# A nanobody at the cysteine-proline loop of a ferredoxin

A proline, set directly after a cysteine in a surface loop, is the landmark of this site on a ferredoxin from a Planctomycetota bacterium. Its rigid ring offers a nonpolar surface, while its backbone carbonyl can accept a hydrogen bond. The binder is a nanobody of 116 residues, numbered sequentially along the chain, as is the target. All structures and binding effects described here are inferred by computation, and none has been measured.

Target sequence: MNAHAGADAVAGWRVIASLAENPPMTISTAWIDEGCIGCGACATVCPQVFVLPMSDAEIAGSARADGLTGTNREQRSALHAHIVAECGDEIEEAAAGCPVDVIRLVA

Starting nanobody: QVQLVESGGGLVRTGGSLRLSCAASGSISDIAITKWYRQAPGLQREWIATIVGDEIIGYASSVEGRFTGSRENEETVYLYLNNLEPEDTAVYYCEVVVRGRGRRYWGQGTQVTVSS

The two are predicted to dock like this:
Amino acid sequence: MNAHAGADAVAGWRVIASLAENPPMTISTAWIDEGCIGCGACATVCPQVFVLPMSDAEIAGSARADGLTGTNREQRSALHAHIVAECGDEIEEAAAGCPVDVIRLVA
Amino acid sequence: QVQLVESGGGLVRTGGSLRLSCAASGSISDIAITKWYRQAPGLQREWIATIVGDEIIGYASSVEGRFTGSRENEETVYLYLNNLEPEDTAVYYCEVVVRGRGRRYWGQGTQVTVSS
């Protein structure tokens, strides 16, 4: 959480993420809250994890331990370890880039 | 440490055009995502456009067809505002996500005022 001085746009989990001078967060799961506007940025940043099969973003079943595609909001299924190892930076970028901040990450 | 500076705002008549720029300084060398927002007095901040790499991914419906984003280089992004209306009057902000760890930066904004 070294948000830019004087422009620290601190929400709770953002504060934790801005301690990013620390080692990378090891993501265990991701989900998408209500409010996606269908912009597609997350899927462009990290297509292995984020897809838009209809109009709104979902987490690809191929990235999830339970194999289901969807928001993962209720299931909170873990992401596969190899996905996190290969794409962790991109997953964090996708969450940070969400214009409505509905992508949630937990270590 | 990173400085993010929006510029290009000003006073313009209805129907006019402006080009806003968003430039990073300091040690930022690779912007992954640029988001543009605006905030008019008394209103909540409104998302306008998102650029990933060199591609515009989307626009808010309120500006689609009138605003166009483009990336100049790894450190500078533009937003072209065309056919401006008084309702477009706001402070315009860019927010960038730096490649790697998803660090976010935003500047102080640039004022756009559209007169009738």
């Amino acid at each position: 959480m070294n948000a830019h001085a004087g422009a620290d746009a601190v929400a709770g989990w953002r504060v934790i993420a801005s301690l990013a001078e620390n080692p990378p967060m090891t993501i265990s799961t991701a989900w998408i809250d209500e409010g996606c506007i269908g912009c597609g940025a997350c899927a462009t940043v990290c297509p292995q994890v984020f897809v838009l099969p209809m109009s709104d973003a979902e987490i690809a079943g191929s990235a999830r331990a339970d194999g289901l595609t969807g928001t993962n909001r209720e299931q909170r299924s873990a992401l596969h370890a190899h996905i996190v190892a290969e794409c962790g930076d991109e997953i964090e970028e996708a969450a940070a880039g969400c214009p409505v901040d509905v992508i949630r990450l937990v270590a | 440490q990173v400085q993010l500076v929006e510029s290009g705002g000003g006073l313009v008549r209805t129907g006019g055009s402006l080009r806003l720029s968003c430039a990073a300084s300091g040690s930022i060398s690779d912007i992954a995502i640029t988001k543009w927002y605006r905030q008019a007095p008394g209103l909540q901040r409104e998302w306008i456009a998102t650029i990933v790499g060199d591609e515009i991914i989307g626009y808010a419906s309120s500006v689609e067809g009138r605003f166009t984003g483009s990336r100049e280089n790894e450190e500078t992004v533009y937003l072209y505002l065309n056919n401006l209306e008084p309702e477009d009057t706001a402070v315009y902000y860019c927010e960038v996500v730096v490649r790697g760890r998803g660090r976010r930066y935003w500047g102080q904004g640039t004022q756009v005022t559209v007169s009738s």

The landmark is target Pro99. In the starting model, binder Trp47 lies against it and target Ile37, while binder Tyr37 hydrogen-bonds to its backbone. Binder Lys35 also touches the proline and hydrogen-bonds to the backbone of target Ala96.

Of the three binding loops, CDR1 places Ile33 against target Val45 and Gly97. CDR2 sets Val52 against a target helix bearing Ala41, Thr44 and Val45. CDR3 follows another target helix, bearing Glu93 and Ala96, and its Arg104 forms a salt bridge with target Asp101.

Each variant is made from the best design so far and compared with it. Mutations always refer to the binder.

## Around target Glu93

The CDR1 mutation p.Ala32Leu gives higher predicted affinity. Alanine only grazes target Glu93, whereas leucine rests against it in a shifted pose. A glutamate has nonpolar methylene groups below its charged tip, and leucine plausibly reaches far enough to cover them. Leu32 is carried forward.

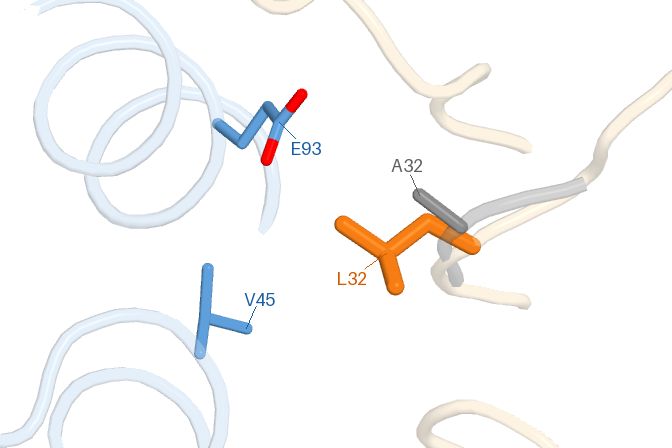
The p.Ala32Leu site with target Val45 and Glu93; in the close-ups, the old side chain is gray, the new one orange and target residues blue. The close-ups each come from a single predicted structure, whose polar contacts are dashed; the text follows the consensus of the predictions, so the two can differ.

In CDR3, p.Gly102Asn makes a much poorer predicted binder. Glycine lightly brushes target Glu92, Glu93 and Ala96. Asparagine lies against Glu92 and hydrogen-bonds to it, but the pose moves and binder Arg101 loses target Pro24. The loop may need glycine's flexibility more than an extra hydrogen bond, and Gly102 stays.

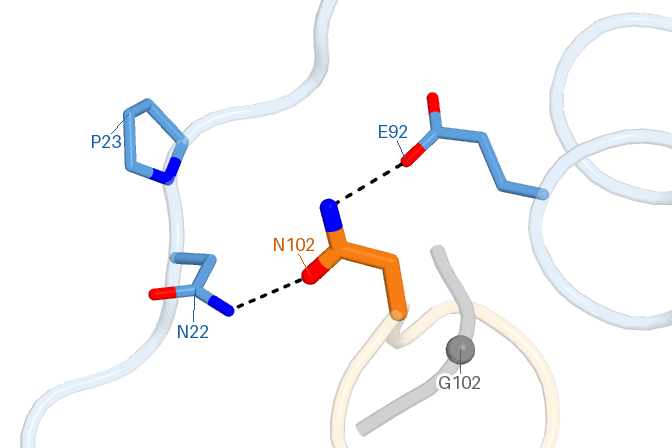
The p.Gly102Asn site with target Asn22, Pro23 and Glu92, the old binder superimposed on the new pose.

With p.Leu32Gln, predicted affinity is lower. Glutamine only skims target Val45 and Glu93, giving up leucine's firmer contact with the glutamate. Binder Val97 gains contact with Glu93 as the pose shifts, but this apparently does not make up for replacing a branched hydrocarbon with a polar amide.

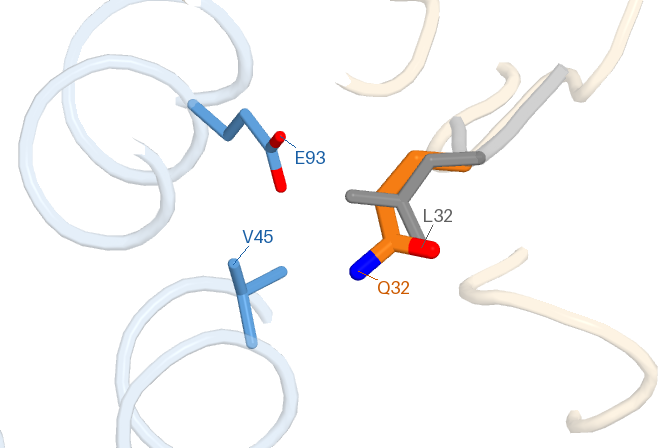
The p.Leu32Gln site beside target Val45 and Glu93.

## CDR3 and the neighboring loops

The mutation p.Glu95Ala, at the base of CDR3, is predicted to be very harmful. Binder Glu95 has no consistent contact with the target, yet without it the model cannot place the nanobody reliably. The contacts do not explain this, although the glutamate might support the binder's own loop structure.

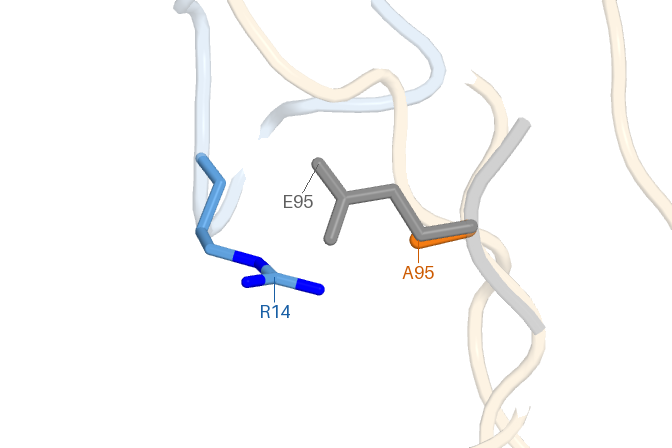
The p.Glu95Ala site with target Arg14, the variant superimposed on the earlier pose.

The combination p.Val52Thr + p.Glu95Thr + p.Gly100Asn is far less likely to bind, by the model, and yields no dependable pose. It puts a hydroxyl where binder Val52 meets target Ala41, Thr44 and Val45, removes Glu95 again, and replaces a glycine whose backbone hydrogen-bonds to target Glu93. Losing Glu95 might suffice, but the effects cannot be separated.

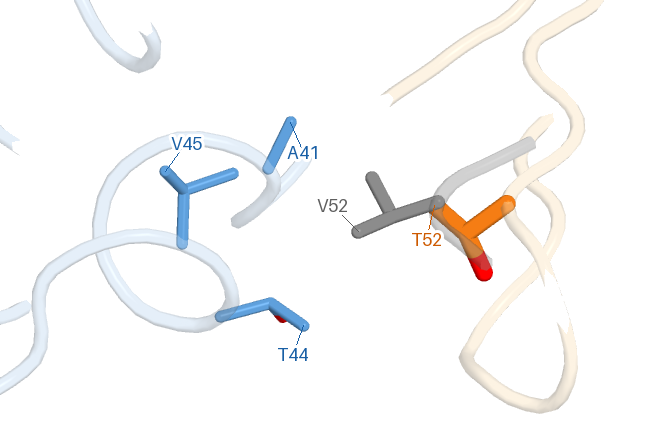
The p.Val52Thr site with target Ala41, Thr44 and Val45, the variant superimposed on the earlier pose.

Reversing a CDR3 charge with p.Arg101Asp is predicted to destabilize the complex. Arginine lies against target Pro24, while the shorter aspartate makes only a glancing contact with target Glu93. In the altered pose, binder Arg104 gains a hydrogen bond to the backbone of target Ala95. Even so, a negative charge is probably ill suited to a surface carrying Glu92 and Glu93.

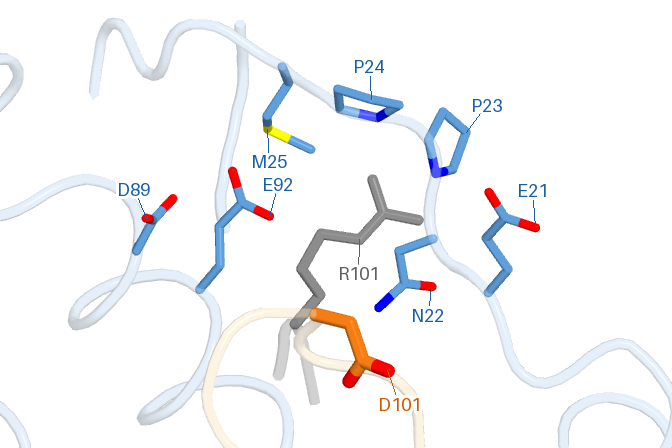
The p.Arg101Asp site among target residues including Pro24, Asp89 and Glu92.

Predicted affinity is much lower for p.Leu32Ser + p.Val52Ile + p.Val97Thr. Serine trades leucine's packing for a hydrogen bond to target Glu93. Isoleucine keeps target Ala41 and Thr44 but loses Val45, and threonine loosens valine's contact with target Ala96. Binder Lys35 adds a hydrogen bond to the backbone of target Gly97. No single mutation can be blamed, but the new polar bonds seem a poor exchange for close packing.

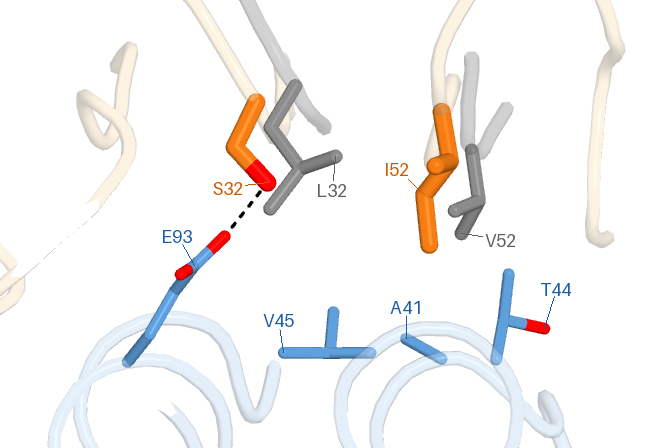
The p.Val52Ile and p.Leu32Ser sites with target Ala41, Thr44, Val45 and Glu93.

On its own, p.Val97His is predicted to destabilize the complex severely. Binder Val97 sits against target Ala96, and with histidine there the model finds no convincing arrangement. A larger, polar ring may not fit so close to the helix.

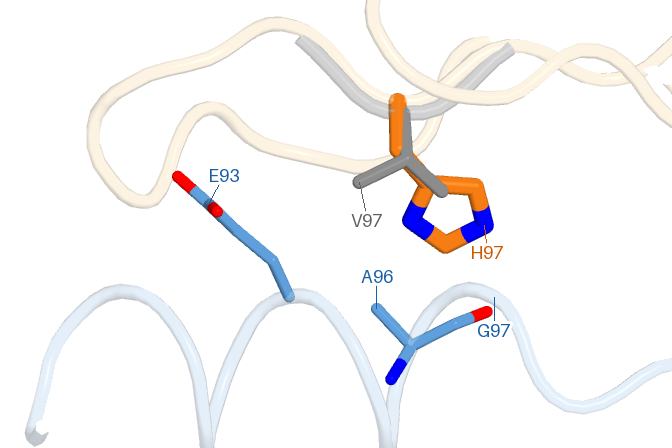
The p.Val97His site with target Glu93, Ala96 and Gly97, the variant superimposed on the earlier pose.

The more conservative p.Val97Leu also gives a far poorer predicted binder, again with an uncertain placement. Leucine is nonpolar like valine, but it is longer and branches farther from the backbone. Hydrophobicity alone therefore seems insufficient opposite target Ala96.

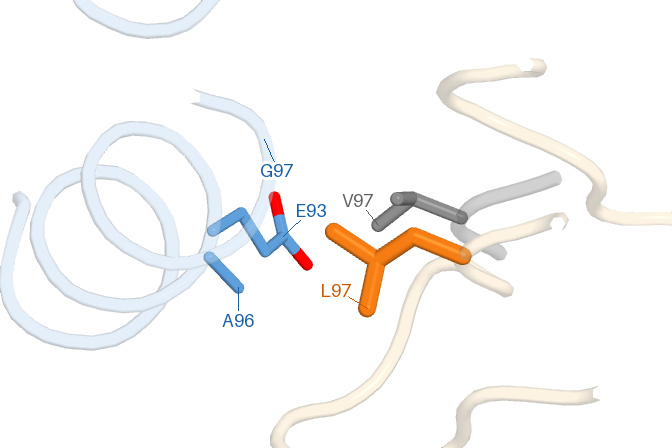
The p.Val97Leu site near target Glu93, Ala96 and Gly97.

Back in CDR1, p.Leu32Met is predicted to be harmful. Methionine makes only faint contact with target Glu93, and binder Val97 picks up that residue as the pose changes. Since alanine, glutamine and methionine all trail leucine, its branched shape may matter as much as its reach and nonpolar character.

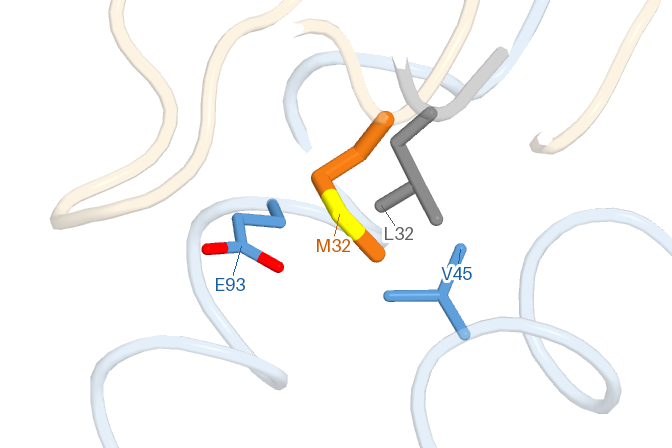
The p.Leu32Met site beside target Val45 and Glu93.

## The two target helices

The CDR2 variant p.Ile57Phe is less likely to bind, by the model. Both side chains lie against target Gly40, Ala41 and Thr44, so the ring finds no new partner. The pose shifts and binder Val52 loses target Val45, suggesting that the extra bulk displaces the loop.

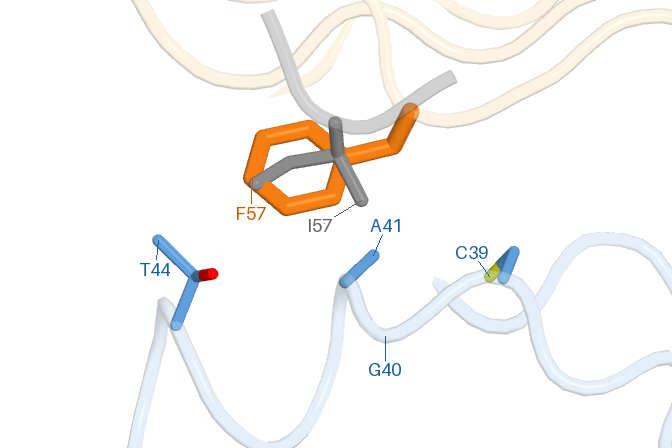
The p.Ile57Phe site with target Cys39, Gly40, Ala41 and Thr44.

The variant p.Ile57Ala + p.Gly100Ile + p.Arg103His has much lower predicted affinity, and its position on the target is unresolved. It shortens the side chain covering target Gly40, Ala41 and Thr44, and crowds the backbone that bonds to target Glu93. It also replaces an arginine in marginal contact with target Glu21. Lost packing or a stiffer CDR3 could each contribute.

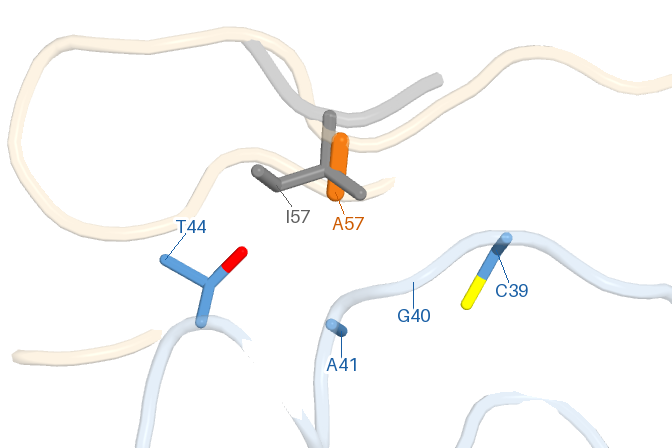
The p.Ile57Ala site with target Cys39, Gly40, Ala41 and Thr44.

Together, p.Leu32Gly + p.Gly100Arg + p.Arg103Gly make a poorer predicted binder. Binder position 32 now scarcely meets target Glu93, and position 100 exchanges its backbone hydrogen bond to that residue for a faint contact with target Asp89. Gly103 has no lasting target contact. Elsewhere, binder Ile33 reaches target Glu93, and binder Arg101 forms a salt bridge with target Asp89 and leans on Glu92. These gains apparently fail to offset the losses.

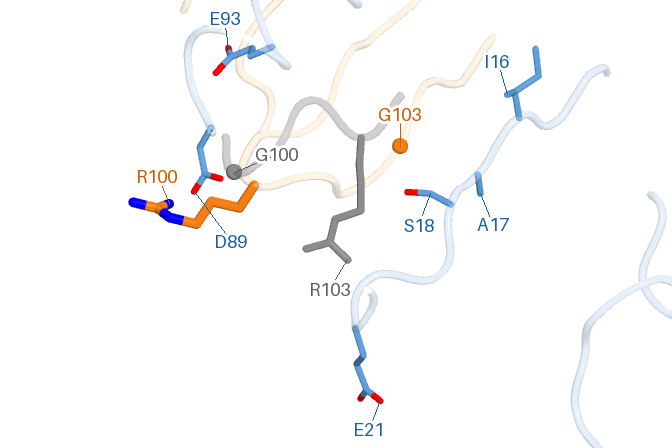
The p.Arg103Gly and p.Gly100Arg sites with target residues including Glu21, Asp89 and Glu93.

The mutation p.Val97Pro is predicted to be highly harmful, leaving no trustworthy pose in which to look for the contact with target Ala96. Proline is compact, but it constrains the backbone and lacks an amide hydrogen. With the histidine and leucine results, this suggests that the position needs both valine's size and its backbone geometry.

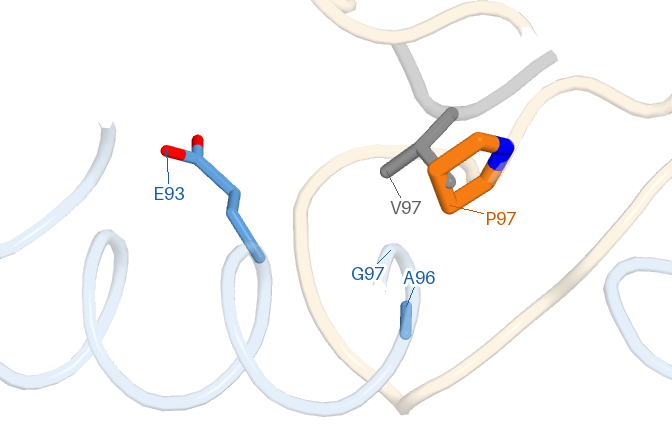
The p.Val97Pro site with target Glu93, Ala96 and Gly97, the variant superimposed on the earlier pose.

## The proline loop and its flanks

The combination p.Lys35Leu + p.Ile56Leu + p.Gly58Val is predicted to stabilize the complex greatly. Leu35 gives up lysine's hydrogen bond to the backbone of target Ala96 but still covers target Gly97 and Pro99. The CDR2 positions, neither previously in regular contact, now join the interface: Leu56 against target Gly40, Ala41 and Thr44, and Val58 against target Cys39.

In the new pose, binder Glu55 meets target Thr44, binder Val97 meets target Glu93, and binder Arg104 hydrogen-bonds to the backbone of target Cys98. Binder Val52, Arg101 and Arg104 lose packing against target Val45, Pro24 and Ala96, respectively. Broader nonpolar coverage and one less charge to bury are plausible explanations, though no mutation is tested alone. All three are carried forward.

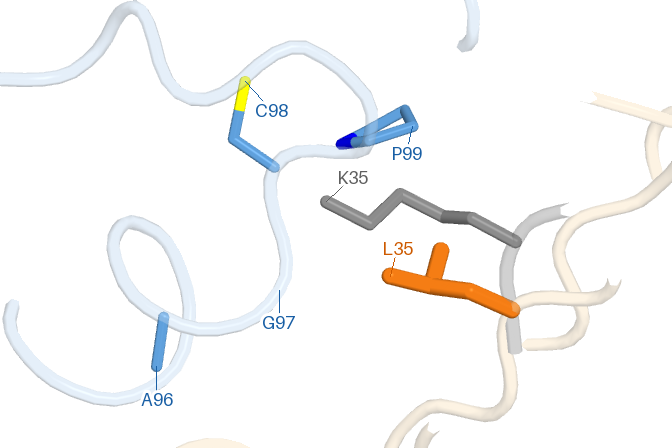
The p.Lys35Leu site with target Ala96, Gly97, Cys98 and Pro99.

In CDR3, p.Val98Phe gives a better predicted binder. Valine and phenylalanine alike make only a fleeting contact with target Glu93, so the contacts offer no explanation. The ring may help shape the binder's loop. Phe98 joins the best design so far.

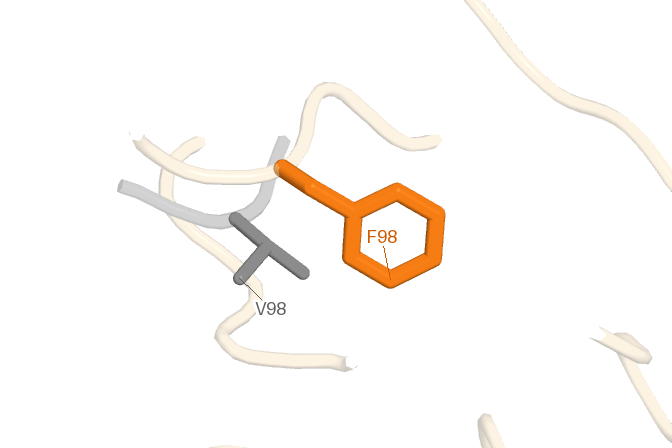
The p.Val98Phe site, with no target residue close enough to be drawn.

The CDR1 mutation p.Ile33Phe leaves predicted affinity far lower. The ring retains isoleucine's contacts with target Val45 and Gly97 and adds Ala41, but the pose moves. Binder Leu35 loses target Gly97, binder Glu55 loses target Thr44, and binder Leu56 loses target Gly40. Phenylalanine seems to act as a wedge, lifting its neighbors away.

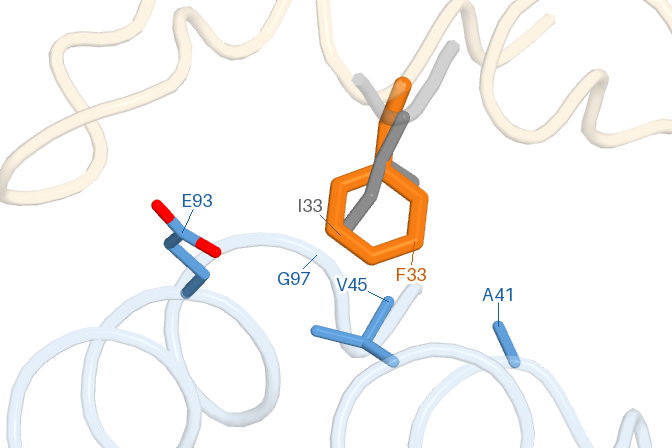
The p.Ile33Phe site with target Ala41, Val45, Glu93 and Gly97.

In CDR3, p.Arg104Leu is predicted to destabilize the complex. Arginine hydrogen-bonds to the backbone of target Ala96 and Cys98 and pairs with target Asp101. Leucine can do neither, and only grazes Ala96 in a shifted pose. This spot appears to need a positively charged hydrogen-bond donor, so Arg104 stays.

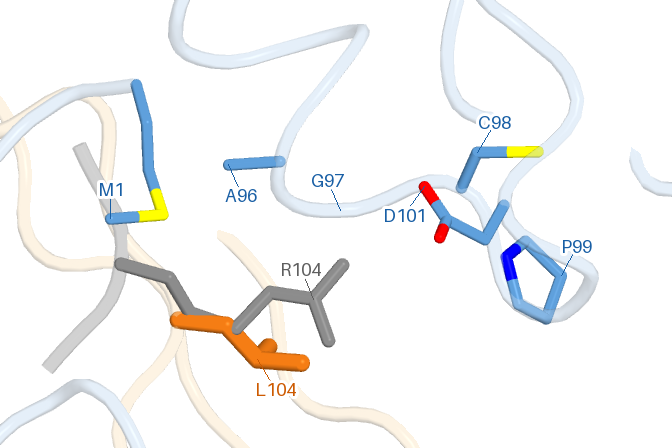
The p.Arg104Leu site with target residues including Ala96, Cys98 and Asp101.

## What this target wants from a binder

The best design overall carries p.Ala32Leu + p.Lys35Leu + p.Ile56Leu + p.Gly58Val + p.Val98Phe. It is a far better predicted binder than the starting nanobody, and its interface is modelled with confidence.

Final nanobody: QVQLVESGGGLVRTGGSLRLSCAASGSISDILITLWYRQAPGLQREWIATIVGDELIVYASSVEGRFTGSRENEETVYLYLNNLEPEDTAVYYCEVVFRGRGRRYWGQGTQVTVSS

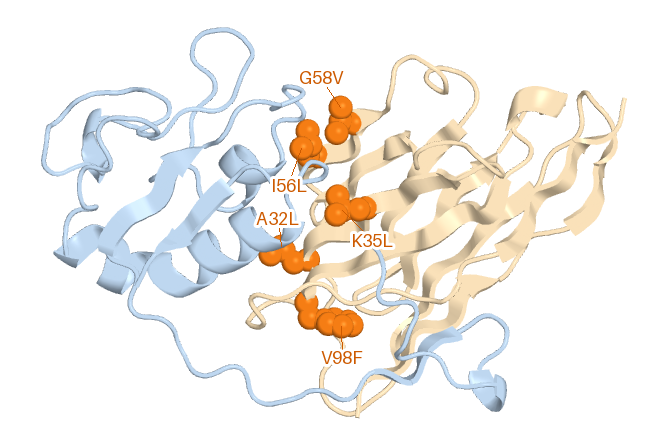
The whole final complex, with the target pale blue, the binder pale orange and side chains that differ from the start shown as orange spheres.

The predictions favor a close-fitting, largely nonpolar center. Binder Leu35, Tyr37 and Trp47 surround target Pro99, while binder Val52, Leu56 and Val58 cover the target stretch from Cys39 to Thr44. Support for Leu35, Leu56 and Val58 applies to them as a group. Along target Val45, Glu93, Ala96 and Gly97, the model prefers branched aliphatic side chains of particular sizes: binder Leu32, Ile33 and Val97.

Polar contacts complete the modelled interface. Binder Arg104 engages the target backbone and Asp101, and the backbone of binder Gly100 bonds to target Glu93. Binder Gln1, Val2, Gln3, Tyr105 and Gln108 also meet the target stretch from Arg14 to Ser18, although no variant tests their importance. The predictions further favor binder Glu95, Phe98 and Gly102, despite little direct contact.

The changes to avoid, by the model, are phenylalanine at binder position 33 or 57, a larger residue or proline at 97, a negative charge at 101, and loss of the arginine at 104. Above all, a new contact appears to be of little value when it comes at the cost of the surrounding fit.